User: The target is a bacterial PspA/IM30 family protein: MSDLDKMRKKVRKLQLRAAIAKMALQDLVEGLPGKWADIQEVAEKTQAVNAELDVAKRELASMKNLG

The starting nanobody, numbered sequentially along its chain, is: EVQLVESGGGLVQPGGSLRLSCAASGFTFSSNDIIHWVRRAPGKGEELVARIDLRDGKTYYADSVKGRFTISADISKNTAYLQMNSLRVEDTAVYYCAREESRGSRYPGSGNVDHWGQGTLVTVSS

Backbone model:
Amino acid sequence: MSDLDKMRKKVRKLQLRAAIAKMALQDLVEGLPGKWADIQEVAEKTQAVNAELDVAKRELASMKNLG
Amino acid sequence: EVQLVESGGGLVQPGGSLRLSCAASGFTFSSNDIIHWVRRAPGKGEELVARIDLRDGKTYYADSVKGRFTISADISKNTAYLQMNSLRVEDTAVYYCAREESRGSRYPGSGNVDHWGQGTLVTVSS
């Protein structure tokens, strides 16, 4: 498997994880104020996965420009 | 080797039904797991379709599938299912299942999502 293909798979896995995290955040919003104690955990997890996804997307874009 | 294996996809007419399966391989589902179904339609991003929290049996469905899709799991068979009824052309997508270990986490989706499958293709076309 090429390095480009490995990076594409990494981005896809992160996109799946980010979609799951987004729904957790939306579910938290639907459950406020009762779920107020979960805000920090959900926000931190959502931020972490999206930050990792952003880095991976930038790396993938850089690899595609080498041509 | 640890993985999830999706099956049950195929070609179906609008209004039809399919049942997708998600079998764990190399590990066992537990009552602390959360199972997600996520789909990717052509030219679109990922959409969470359904999830079931095995700790308490609570389910969630995207608005686009509510009333038509039902998620379930049978821990004794190490398998989760997605029953899809009243299928529409816009349900055409690759469907993935994913497992989240929820031990120590109070909120579905905030845990470690560490296993998912290769996907199974569902095509709804007349």

Expert: Every structure and binding outcome here is predicted, not measured.

User: How would mutating the binder's glutamate 101 to asparagine, arginine 106 to tyrosine and asparagine 112 to proline change its engagement with the target?

Expert: It greatly strengthens predicted engagement, making this candidate the current lead. All three mutations lie in CDR3. Arg106 forms a salt bridge with target Asp38, whereas Tyr106 rests against target Lys45, whose long side chain can suit an aromatic ring. Binder Tyr107 gains a hydrogen bond to target Lys35, though binder Ser110 loses one to target Lys45. Positions 101 and 112 make no lasting contact before or after. Proline may stiffen the loop, but no single mutation can take the credit.

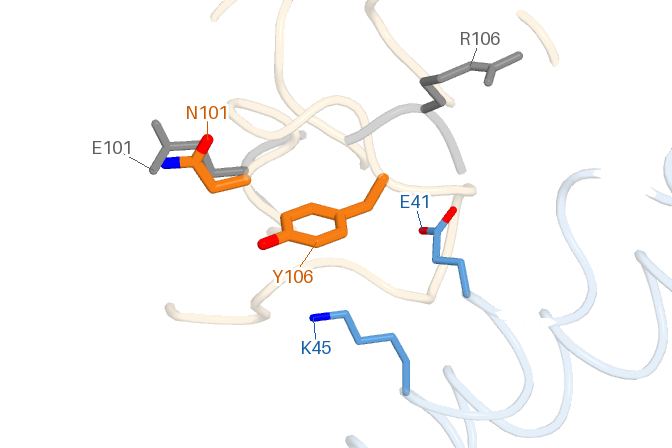
Arginine 106 to tyrosine and glutamate 101 to asparagine, old binder overlaid on the new pose, with old side chains gray, new ones orange and target Glu41 and Lys45 blue. The close-ups each come from a single predicted structure, whose polar contacts are dashed; the text counts only contacts that most of the models share.

User: Good or bad for binding: serine 102 to leucine and serine 110 to valine?

Expert: Good, by prediction, and this becomes the current lead. In CDR3, Ser110 touches target Lys45 and hydrogen-bonds through its backbone to target Arg17. Val110 instead nestles against target Glu41, Val42 and Lys45, suggesting that a small hydrophobic group suits this patch. Position 102 has no stable contact either way, though it may contribute indirectly.

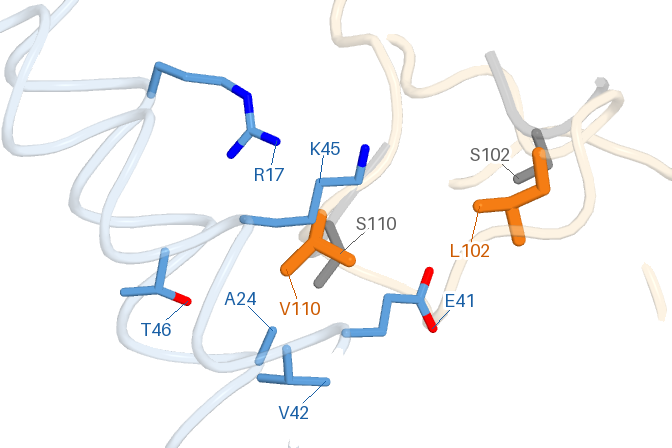
Serine 110 to valine and serine 102 to leucine, with target Arg17, Glu41, Val42 and Lys45.

User: Is it true that isoleucine 34 to valine, aspartate 53 to leucine and lysine 58 to threonine would leave binding unaffected?

Expert: Yes, predicted binding is essentially unaffected, so the current lead stays. Position 34 in CDR1 and positions 53 and 58 in CDR2 do not consistently reach the target with either side chain, which probably explains the tolerance.

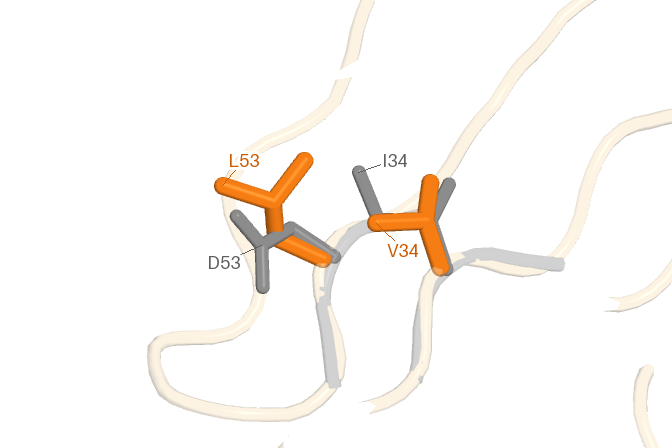
Isoleucine 34 to valine and aspartate 53 to leucine, with no target residue near enough to draw.

User: How would arginine 103 to serine, tyrosine 106 to arginine and proline 112 to aspartate change engagement?

Expert: They sharply weaken modelled engagement. Position 106 trades its packing against target Lys45 for a backbone hydrogen bond to target Glu41, while binder Tyr107 loses its own to that residue. Binder Asp112 gains a salt bridge with target Lys13, apparently too little compensation. Position 103, also in CDR3, has no regular partner in either form.

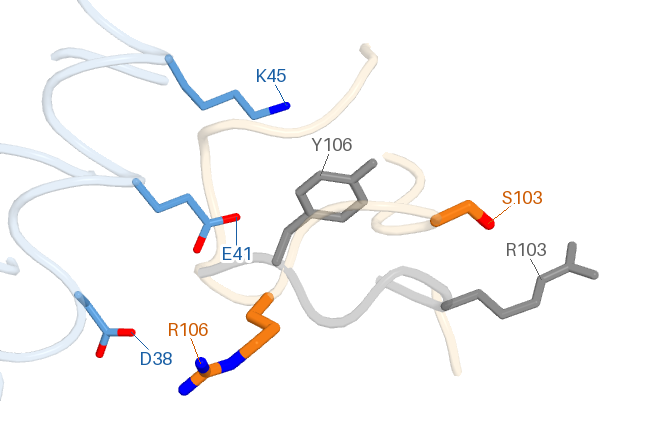
Tyrosine 106 to arginine and arginine 103 to serine, with target Asp38, Glu41 and Lys45.

User: Good or bad: tyrosine 106 to arginine, valine 110 to isoleucine and proline 112 to aspartate?

Expert: Very bad for predicted binding. Binder Ile110 keeps valine's contacts, so suspicion falls on the other mutations. Arg106 only grazes target Glu41, and although Asp112 again pairs with target Lys13, the ring against target Lys45 is gone, as is binder Tyr107's backbone bond to Glu41.

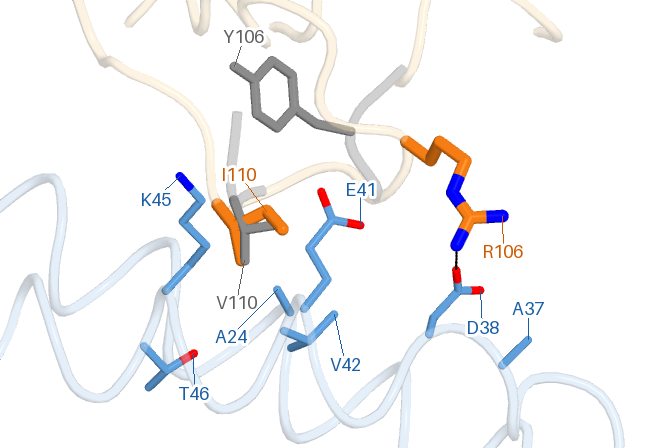
Valine 110 to isoleucine and tyrosine 106 to arginine, with target Glu41, Val42 and Lys45.

User: Would tyrosine 107 to arginine, valine 110 to serine and valine 113 to aspartate leave binding unaffected?

Expert: No, predicted binding drops steeply, and no reliable pose emerges. In the current lead, Tyr107 lies against target Ala24, Leu28, Lys35, Asp38 and Val42, and hydrogen-bonds to Asp27, Lys35 and the Leu28 backbone. Binder Val113 leans on target Arg17. Replacing that ring and both valines with charged or polar groups plausibly strips away much of CDR3's packing.

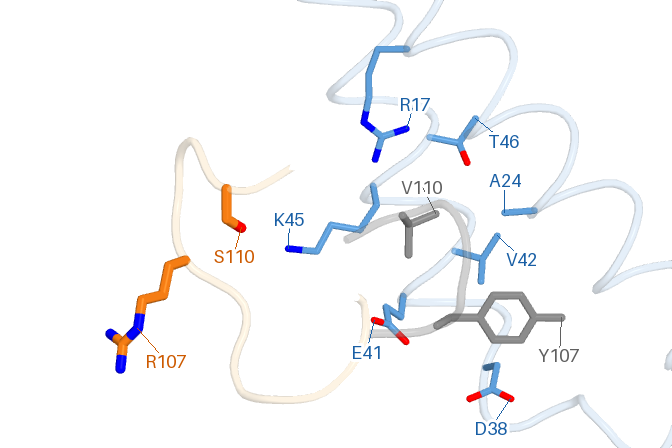
Tyrosine 107 to arginine and valine 110 to serine, overlaid on the current lead's pose, with target Asp38, Val42 and Lys45.

User: How would serine 105 to threonine, glycine 109 to serine and glycine 111 to valine alter engagement?

Expert: They are predicted to weaken it severely, leaving the binder's placement uncertain. In the current lead, both CDR3 glycines make backbone hydrogen bonds to target Arg17, while Ser105 just brushes target Glu41. Glycine permits close approaches and unusual backbone angles, so added side chains may distort this stretch.

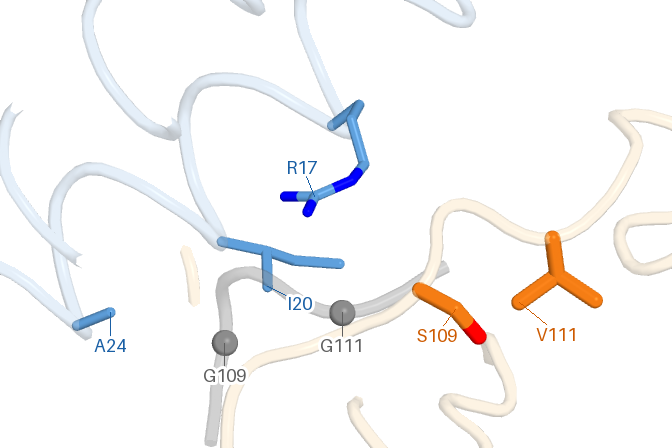
Glycine 109 to serine and glycine 111 to valine, overlaid on the current lead's pose, with target Arg17, Ile20 and Ala24.

User: Good or bad for binding: aspartate 53 to glutamine, tyrosine 106 to arginine and proline 112 to aspartate?

Expert: Bad, by a wide computed margin. Arg106 recovers the salt bridge with target Asp38 but gives up target Lys45, and binder Tyr107 again loses its backbone bond to target Glu41. Neither Gln53 nor Asp112 holds onto the target. Charge pairing seems a poor substitute for what the tyrosine and proline provide together.

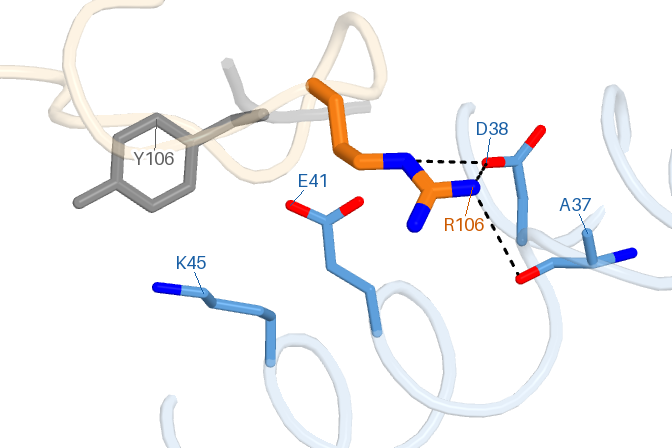
Tyrosine 106 to arginine, with target Asp38, Glu41 and Lys45.

User: Is binding unaffected by arginine 51 to histidine, glycine 111 to glutamate and valine 113 to glutamate?

Expert: No, expected binding falls heavily, without a dependable pose. The current lead's Arg51, in CDR2, forms a salt bridge with target Asp27 that a shorter, mostly neutral histidine is unlikely to keep. The glutamates might seem to complement target Arg17, but they may disrupt the backbone bond and packing that binder Gly111 and Val113 offer it.

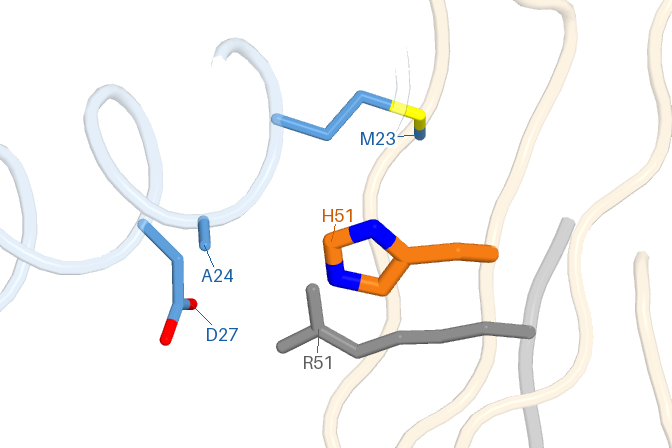
Arginine 51 to histidine, with target Met23, Ala24 and Asp27.

User: What would arginine 51 to serine, serine 105 to arginine and tyrosine 107 to alanine do to engagement?

Expert: They greatly weaken it in the prediction, and no trustworthy complex forms. Binder Arg51 and Tyr107 both bond to target Asp27, and neither small replacement is likely to reach it. Alanine also lacks the ring's packing surface. The effect of a bulky arginine at peripheral position 105 cannot be separated out.

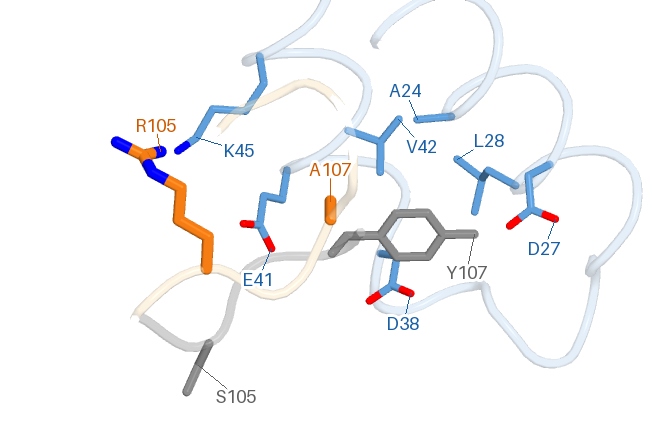
Tyrosine 107 to alanine and serine 105 to arginine, with target Asp27, Leu28, Asp38 and Glu41.

User: Good or bad: glycine 109, valine 110 and valine 113 each to glutamine?

Expert: Very bad, as modelled, with no settled pose. Long polar side chains replace the glycine bonded to target Arg17 and the compact valines lying against target Val42 and Arg17. Crowding and lost hydrophobic contact are both plausible causes.

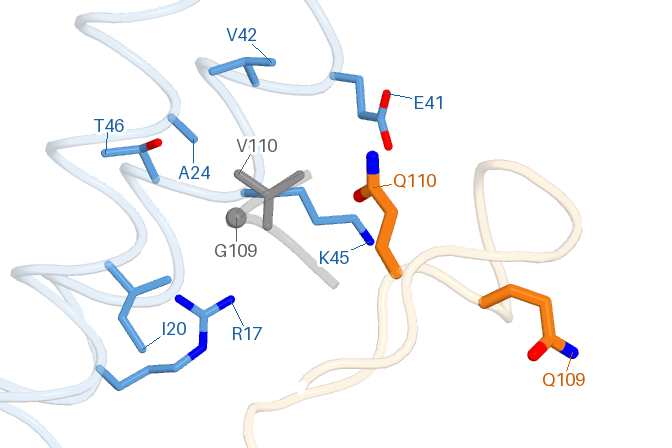
Valine 110 to glutamine and glycine 109 to glutamine, overlaid on the current lead's pose, with target Arg17, Val42 and Lys45.

User: Is it true that arginine 103 to isoleucine, tyrosine 106 to arginine and proline 112 to aspartate would leave binding unaffected?

Expert: No, computed binding drops a long way. Arg106 contacts target Glu41 instead of Lys45, Asp112 pairs with target Lys13, and Ile103 finds no steady partner. Every candidate combining binder Arg106 and Asp112 so far fares badly whatever its third mutation, which implicates the pair without separating them.

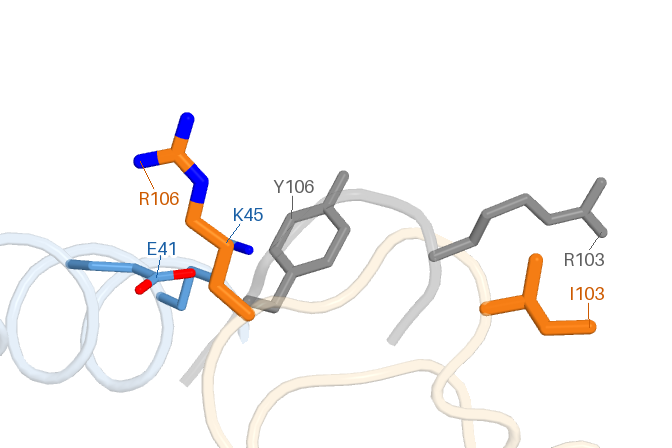
Tyrosine 106 to arginine and arginine 103 to isoleucine, with target Glu41 and Lys45.

User: How would tyrosine 106 to lysine, tyrosine 107 to leucine and glycine 111 to glutamine change engagement?

Expert: They weaken predicted engagement drastically, and the new contacts cannot be assigned. Judging from the current lead, Lys106 would bring like charge near target Lys45, Leu107 cannot make tyrosine's side-chain hydrogen bonds, and Gln111 may crowd target Arg17.

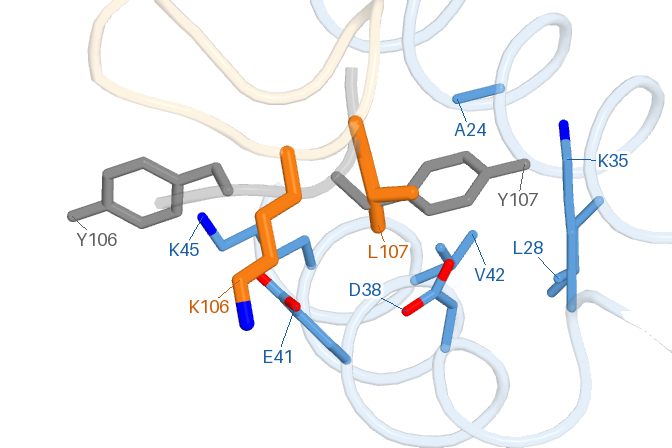
Tyrosine 107 to leucine and tyrosine 106 to lysine, with target Leu28, Lys35, Asp38 and Lys45.

User: Good or bad for binding: alanine 98 to isoleucine, tyrosine 106 to phenylalanine and tyrosine 107 to phenylalanine?

Expert: Bad, with a large predicted loss and no credible pose. Both rings remain but lose their hydroxyls, suggesting that binder Tyr107's hydrogen bonding matters. However, Ala98, at the base of CDR3, only skims target Ile20, and a bulkier isoleucine there could also be responsible.

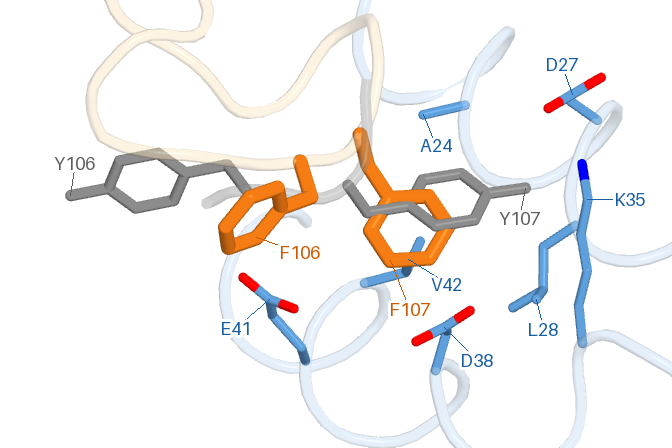
Tyrosine 107 to phenylalanine and tyrosine 106 to phenylalanine, with target Asp27, Leu28 and Lys35.

User: Would tyrosine 107 to arginine, glycine 109 to phenylalanine and valine 110 to tryptophan leave binding as it is?

Expert: No, modelled binding plunges, and the placement is unresolved. Arginine probably cannot reproduce binder Tyr107's fit among target Leu28, Asp38 and Val42, while large rings may not fit where glycine and valine sit close to the target's helices.

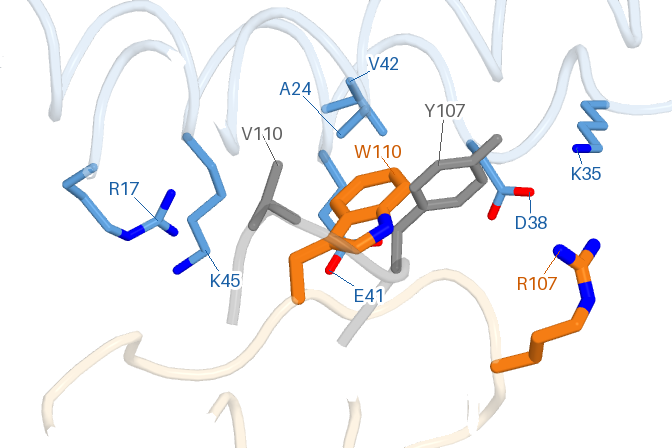
Tyrosine 107 to arginine and valine 110 to tryptophan, overlaid on the current lead's pose, with target Asp38, Val42 and Lys45.

User: How would leucine 102 to serine, glycine 109 to alanine and valine 110 to aspartate affect engagement?

Expert: Expected engagement is much weaker, with no convincing pose. Asp110 would put a negative charge beside target Glu41 and hydrophobic Val42, and even alanine at 109 may disturb the backbone bond to target Arg17. Binder Leu102 has no persistent contact to lose.

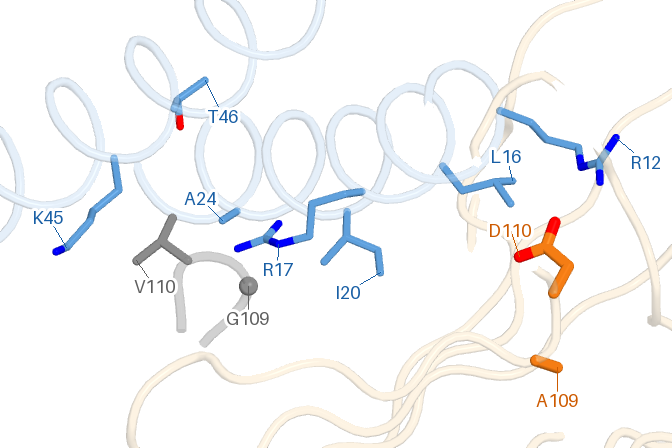
Valine 110 to aspartate and glycine 109 to alanine, overlaid on the current lead's pose, with target Arg17, Ile20 and Lys45.

User: Good or bad: isoleucine 34 to valine and aspartate 53 to leucine?

Expert: Neither good nor bad in the prediction, so the current lead is still the second candidate. Neither position steadily touches the target before or after, consistent with the earlier neutral result that includes these mutations.

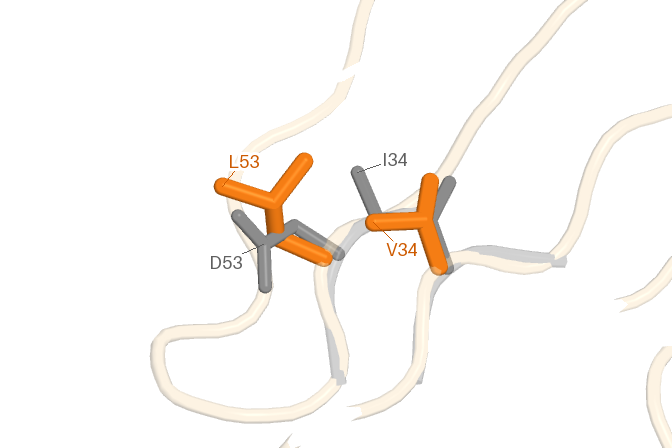
Isoleucine 34 to valine and aspartate 53 to leucine, with no target residue within drawing range.

User: Is binding unaffected by proline 108 to leucine, glycine 109 to tyrosine and glycine 111 to aspartate?

Expert: No, predicted binding falls sharply, and the complex is poorly defined. Binder Pro108 only lightly meets target Ala24, but may shape the CDR3 turn that presents both glycines to target Arg17. Replacing all three probably upsets that geometry.

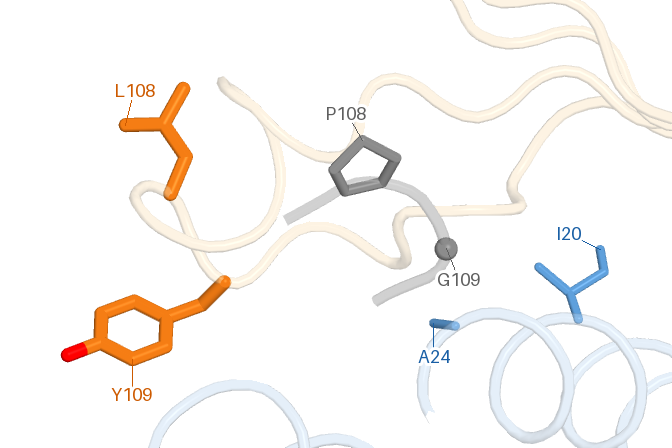
Glycine 109 to tyrosine and proline 108 to leucine, overlaid on the current lead's pose, with target Ile20 and Ala24.

User: How would isoleucine 34 to valine, aspartate 53 to leucine and arginine 103 to isoleucine change engagement?

Expert: They strengthen predicted engagement, and this candidate becomes the current lead. The first two mutations are neutral as a pair, which points to Ile103 in this setting, although it does not rescue the candidate carrying Arg106 and Asp112. None of the three positions makes stable target contact. Binder Arg51 gains packing against target Met23 and binder Leu48 loses it against target Ile20, but these shifts do not clearly explain the gain.

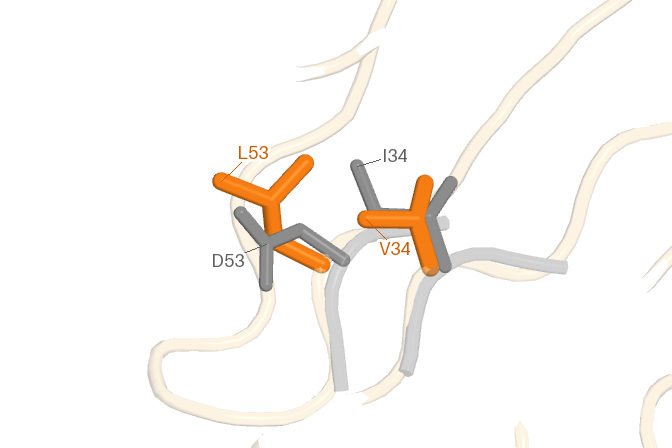
Isoleucine 34 to valine and aspartate 53 to leucine, with no target residue close enough to show.

User: Which design is best overall, and what does this target want from a binder?

Expert: That last candidate is best, with far better predicted binding than the start and a confidently modelled interface: EVQLVESGGGLVQPGGSLRLSCAASGFTFSSNDVIHWVRRAPGKGEELVARILLRDGKTYYADSVKGRFTISADISKNTAYLQMNSLRVEDTAVYYCARENLIGSYYPGVGPVDHWGQGTLVTVSS

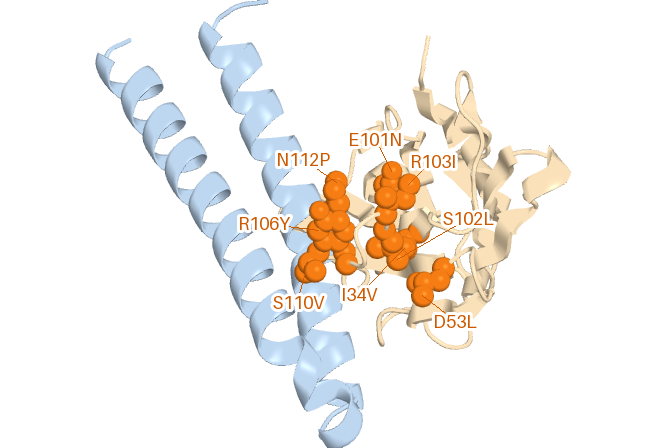
The whole final complex, with the target pale blue, the binder pale orange and side chains that differ from the start as orange spheres.

It carries forward Asn101, Tyr106 and Pro112, then Leu102 and Val110, then Val34, Leu53 and Ile103.

The predictions favor a CDR3 built around Tyr107, combining ring packing near target Leu28 and Val42 with hydrogen bonds to target Asp27 and Lys35. Around it they favor tyrosine at 106 against target Lys45, together with proline at 112, a compact hydrophobic residue at 110, and Gly109, Gly111 and Val113 meeting target Arg17. In CDR2, Arg51 supplies a positive charge for target Asp27, and Tyr60 covers target Met23. Binder His36, Val38, Leu48, Tyr96 and Trp116, never mutated here, give a largely nonpolar or aromatic surface to the target's Leu16, Ile20 and Met23.

The predictions disfavor replacing Tyr107, adding side chains at 109 or 111, making 110 or 113 polar or charged, shortening Arg51, and pairing Arg106 with Asp112, even when new salt bridges appear. Because these mutations come in groups, the warnings apply most firmly to the combinations tried.